# Minibinder design against *Lachnospira* flagellar FliJ

Target, flagellar protein FliJ: MAKFVYRMENVLKLKEQIESQRQMEFVQAQNKVLEEEEKMKALINRYRGYVNDQKEASKNKISIVNLRHFGDCIRVTKELIKAETVQVKVAKKNLEVAQKRLADAVMERKIQDKLKERAFEEFKQELSKEEMKEIDEVISFNYNNRSI

Starting binder: SSSSSDEREALQEKLEDIVDALMPALKEKQKKSSKIYKQIEKLLDDDDDDDEDGFDKLADLLKEAMKVQQEIYELQVKLMEEPKKLAKKIIKVS

Every structure and binding outcome described here is a computational prediction, not a measurement.

## Polar contacts, the loop and the chain ends

Round 1 introduces Gln30→Arg + Gln69→Arg into the starting binder, the initial template. Gln30, in helix 1, hydrogen-bonds to target Gln99, and Gln69, in helix 2, to target Gln30 and Lys92. Predicted binding is essentially unchanged, so the template stays. The arginines form salt bridges with target Glu96 and Glu37, respectively, perhaps only compensating for the lost hydrogen bonds.

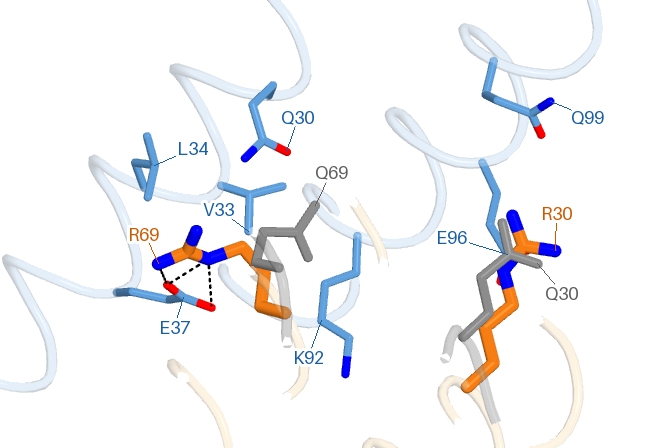
Gln30→Arg and Gln69→Arg near target Glu96 and Glu37, with old side chains gray, new ones orange and target residues blue. The close-ups each come from a single predicted structure, whose polar contacts are dashed; only those that persist from model to model count as bonds in the text.

Round 2 tests Ser4→Asn + Asp50→Gly. Ser4 grazes target Leu115, while Asp50, in the loop between the helices, hydrogen-bonds to target Tyr47 and pairs with Lys78. The variant performs comparably in silico and is not retained. Asn4 has no stable partner and Gly50 only brushes Tyr47, suggesting that these polar contacts are dispensable.

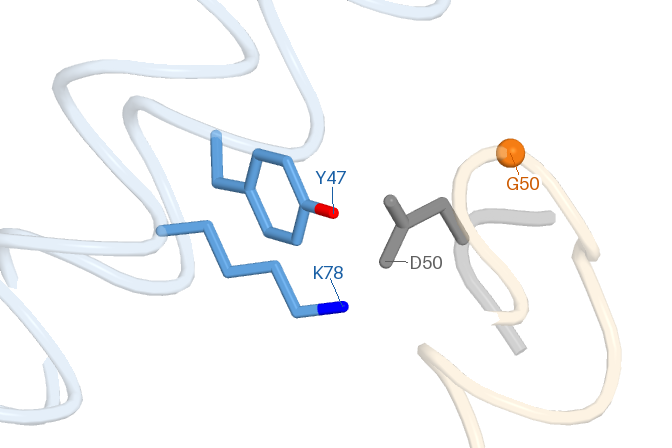
Asp50→Gly beside target Tyr47 and Lys78.

In round 3, Leu44→Phe + Glu52→Arg replaces a leucine resting on target Lys78, Ile81 and Lys82, and a glutamate paired with target Lys55. The variant is predicted to bind worse and is dropped. Phe44 keeps Ile81 and Lys82, but binder positions 44 and 46 lose their backbone hydrogen bonds to Lys78. Arg52 finds no partner and may be repelled by Lys55.

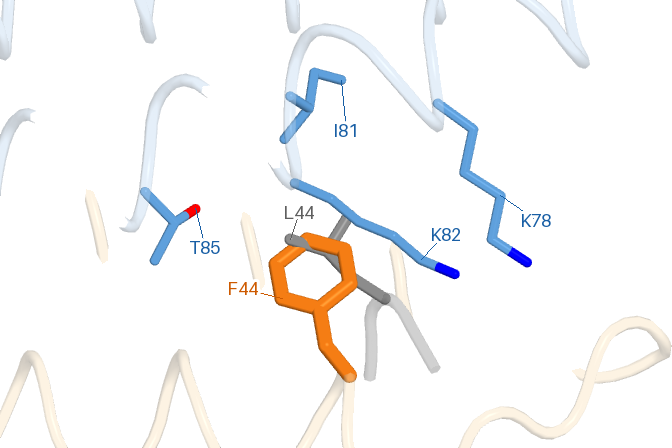
Leu44→Phe with target Lys78, Ile81 and Lys82.

Round 4, Glu7→Gln + Ile90→Leu, alters both ends of the binder, where Glu7 pairs with target Arg118 and Ile90 leans on target Lys114. Expected affinity is similar, and the template stands. Neither replacement holds a contact, so these peripheral interactions probably contribute little.

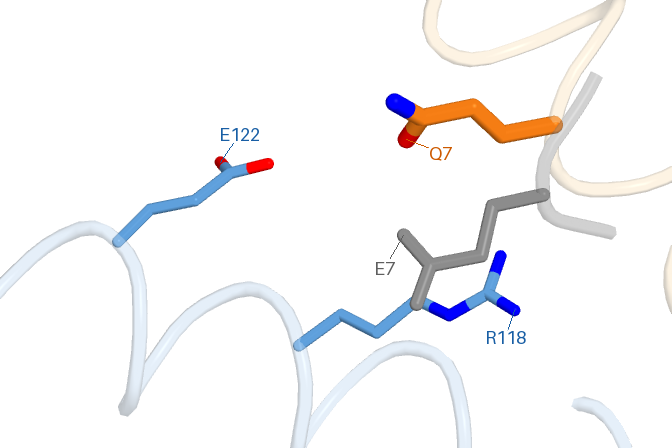
Glu7→Gln near target Arg118 and Glu122.

## Helix 2 and the neighboring face of helix 1

Round 5 combines Phe55→Asp + Leu62→Phe in helix 2. Phe55 lies against target Tyr47, Arg48 and Val51, and Leu62 against target Met40, Lys41 and Ile44. The pair is predicted to improve binding and enters the template. The binder shifts, with Asp55 keeping the same neighbors and Phe62 also reaching Glu37. The ring plausibly covers this partly hydrophobic patch more fully, while an acid may suit the vicinity of Arg48; their contributions cannot be separated.

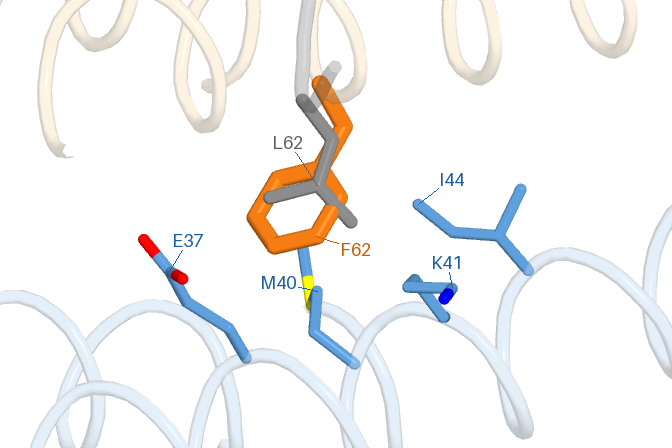
Leu62→Phe against target Glu37, Met40, Lys41 and Ile44.

Round 6 applies Gln30→Phe + Met66→Trp. Gln30 now sits at the fringe of target Glu96, and Met66 contacts target Glu37 and Lys41. The mutations are expected to reduce affinity sharply and are discarded. Phe30 meets target Leu95 and Glu96, and Trp66 keeps the methionine's partners, but the binder moves and its Leu58 leaves target Ile44 and Ile81. The added bulk may disturb packing farther along the helices.

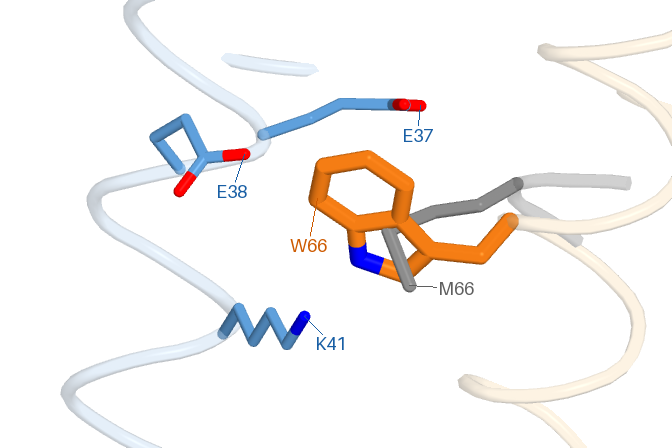
Met66→Trp beside target Glu37, Glu38 and Lys41.

Round 7 tests Gln69→Arg + Ile90→Gln, where Gln69 contacts target Val33 and Lys92, and Ile90 target Lys114. Predicted binding holds level, and neither mutation is kept. Arg69 again exchanges a hydrogen bond to Lys92 for a salt bridge with Glu37, apparently an even trade, while Gln90 disengages.

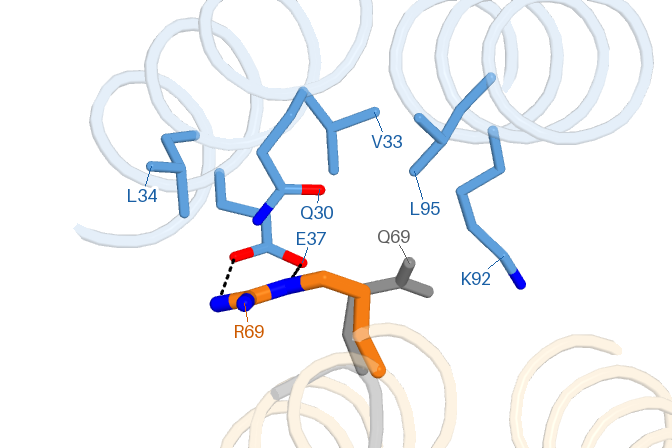
Gln69→Arg among target Val33, Glu37 and Lys92.

Round 8 makes Glu41→Gln + Leu44→Trp late in helix 1. Glu41 pairs with target Lys89, and Leu44 adjoins target Lys78, Ile81 and Lys82. This variant underperforms severely in silico and is rejected. No reliable binding arrangement emerges, so contacts cannot explain the result. Crowding at position 44 would fit round 3, although neutralizing Glu41 may also matter.

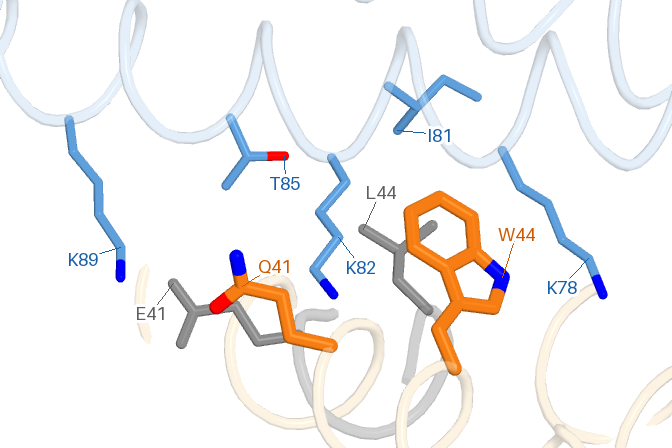
Leu44→Trp and Glu41→Gln near target Ile81, Lys82 and Lys89.

Round 9 brings Asp51→Gly + Pro83→Ile. Asp51, in the loop, has no lasting target contact, and Pro83, in helix 2, touches target Val106. The combination is predicted to boost binding and joins the template. Ile83 spans target Ala103, Val106 and Met107, a hydrophobic surface suited to it, and removing proline may steady the helix. Gly51 remains unengaged but could help by relaxing the loop.

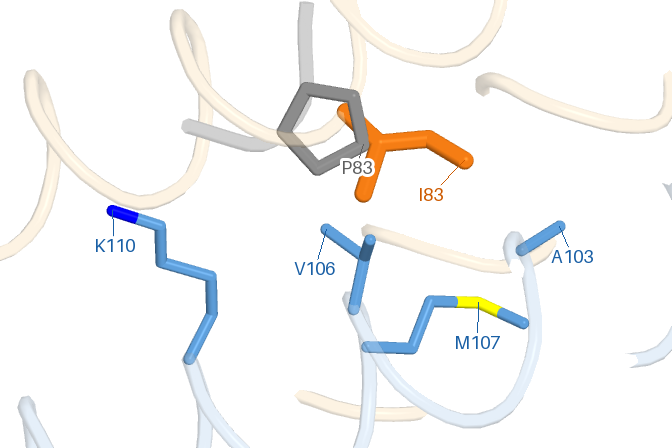
Pro83→Ile facing target Ala103, Val106 and Met107.

## Helix packing on either side of the loop

In round 10, Tyr37→Trp + Asp55→Glu changes a ring lying on target Thr85, Val88 and Lys92, and an acid beside target Tyr47, Arg48 and Val51. Expected affinity hardly moves, so the template is unchanged. Trp37 trades Lys92 for Met40, and Glu55 adds a salt bridge with target Lys55. Preserving aromatic and acidic character, respectively, may suffice.

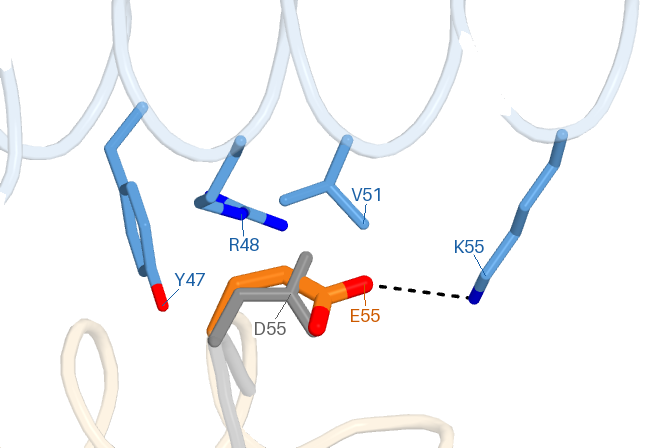
Asp55→Glu with target Tyr47, Arg48, Val51 and Lys55.

Round 11 introduces Leu15→Val + Leu58→Trp. Leu15, in helix 1, contacts target Met107 and Ile111; Leu58, in helix 2, contacts target Ile44 and Tyr47. The variant is predicted to bind much worse and is set aside. Trp58 additionally reaches target Ile81, but Val15 loses Ile111, and binder Leu11 and Val19 lose target Lys114 and Met107. Valine may be too short, or tryptophan may push the binder out of position.

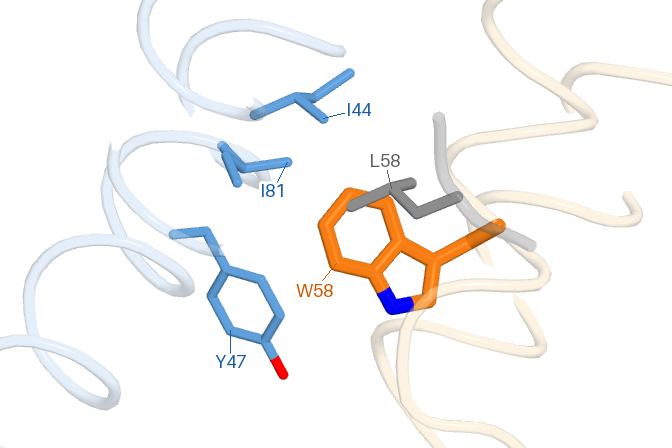
Leu58→Trp among target Ile44, Tyr47 and Ile81.

Round 12 pairs Arg8→Lys + Phe62→Leu. Arg8 touches target Ile111, and Phe62 covers target Glu37, Met40, Lys41 and Ile44. The mutations are predicted to diminish binding and are not adopted. Lys8 retains Ile111, whereas Leu62 falls short of Glu37. Together with round 5, this suggests that the ring helps, though neither round isolates it.

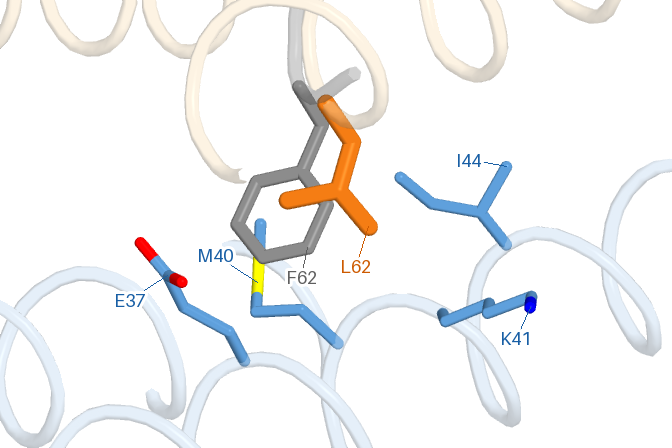
Phe62→Leu against target Glu37, Met40, Lys41 and Ile44.

Round 13 applies Ile40→Val + Asp55→Asn. Ile40 only skims target Met40 and Thr85, while Asp55 adjoins target Tyr47, Arg48 and Val51. The pair is predicted to impair binding greatly, and the template stays. Asn55 hydrogen-bonds to Arg48 but loses Tyr47, and Val40 just brushes target Ile81. Removing a negative charge near Arg48 may be costly, or the smaller valine may loosen the binder's own core.

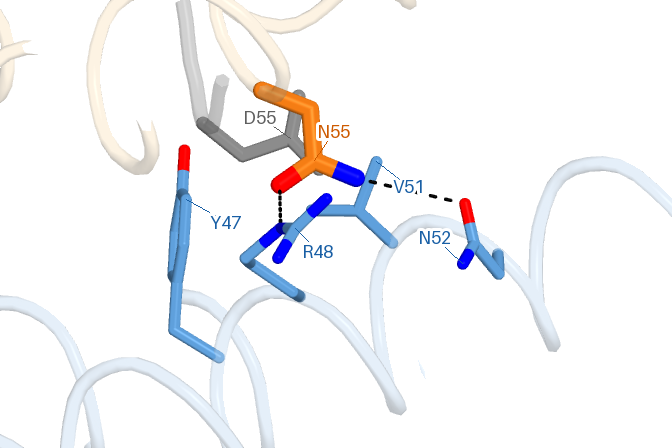
Asp55→Asn near target Tyr47, Arg48 and Val51.

## Toward the binder's termini

Round 14 tests Gln76→Phe + Ile90→Tyr in helix 2. Gln76 contacts target Phe26, Leu95 and Gln99, and Ile90 target Lys114. The variant performs on par in silico and is not carried forward. Phe76 exchanges Leu95 for Leu102, but binder Met80 loses Gln99 and Leu102, so packing seems merely redistributed. Tyr90 makes no persistent contact.

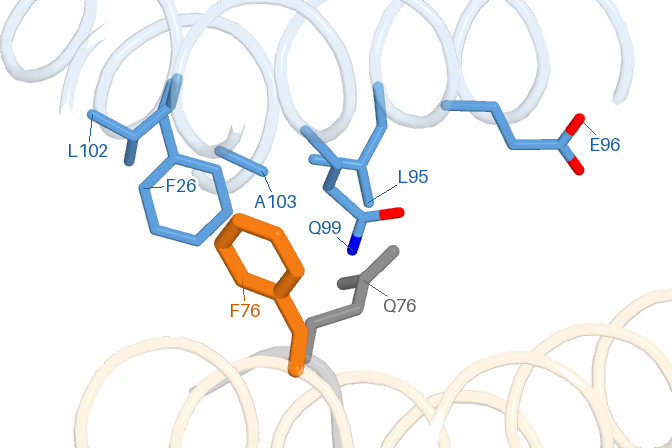
Gln76→Phe among target Phe26, Leu95, Gln99 and Leu102.

Round 15 combines Glu7→Gln + Leu15→Met, replacing the partner of target Arg118 and the leucine on target Met107 and Ile111. Predicted binding is about the same, leaving the template in place. Gln7 again disengages, while Met15 keeps Met107 and swaps Ile111 for target Lys110, apparently an adequate substitute.

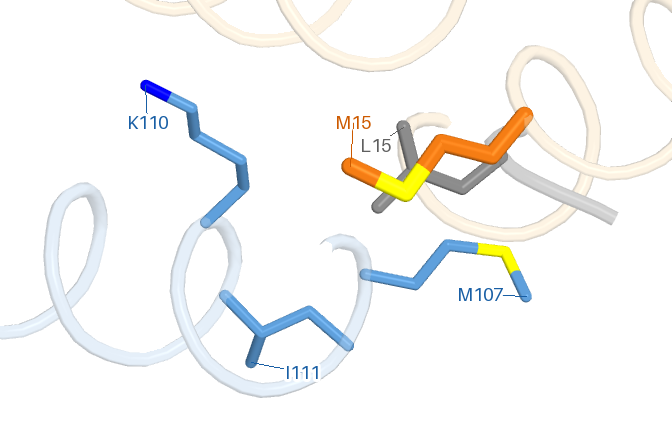
Leu15→Met beside target Met107, Lys110 and Ile111.

## The resulting interface

The best design is the round 9 template, carrying Asp51→Gly + Phe55→Asp + Leu62→Phe + Pro83→Ile. It is predicted to bind far better than the starting binder, with a confidently modelled interface.

Final binder: SSSSSDEREALQEKLEDIVDALMPALKEKQKKSSKIYKQIEKLLDDDDDDGEDGDDKLADLFKEAMKVQQEIYELQVKLMEEIKKLAKKIIKVS

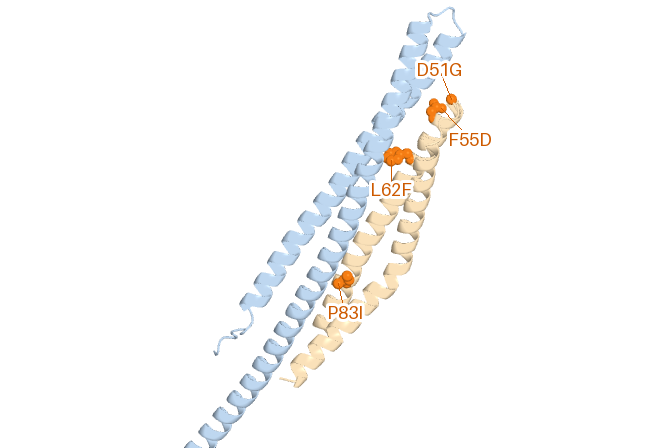
The final complex, with the target pale blue, the binder pale orange and side chains that differ from the start shown as orange spheres.

Because mutations came in pairs, individual preferences remain inferences. The predictions favor extended hydrophobic packing, with binder Phe62 over target Met40 and Ile44, and binder Ile83 on target Ala103, Val106 and Met107. They also favor aspartate or glutamate at binder position 55 near target Arg48, an aromatic at 37 over target Thr85 and Val88, leucine or methionine at 15 against target Met107, and leucines at 44 and 58. Binder positions 7, 69 and 90 appear tolerant, and new salt bridges bring no evident predicted gain.

Mutations to avoid, each seen in a pair predicted to bind worse, include aromatics at binder positions 30, 44, 58 and 66, shorter side chains at 15, 40 and 62, and loss of the acids at 41, 52 and 55.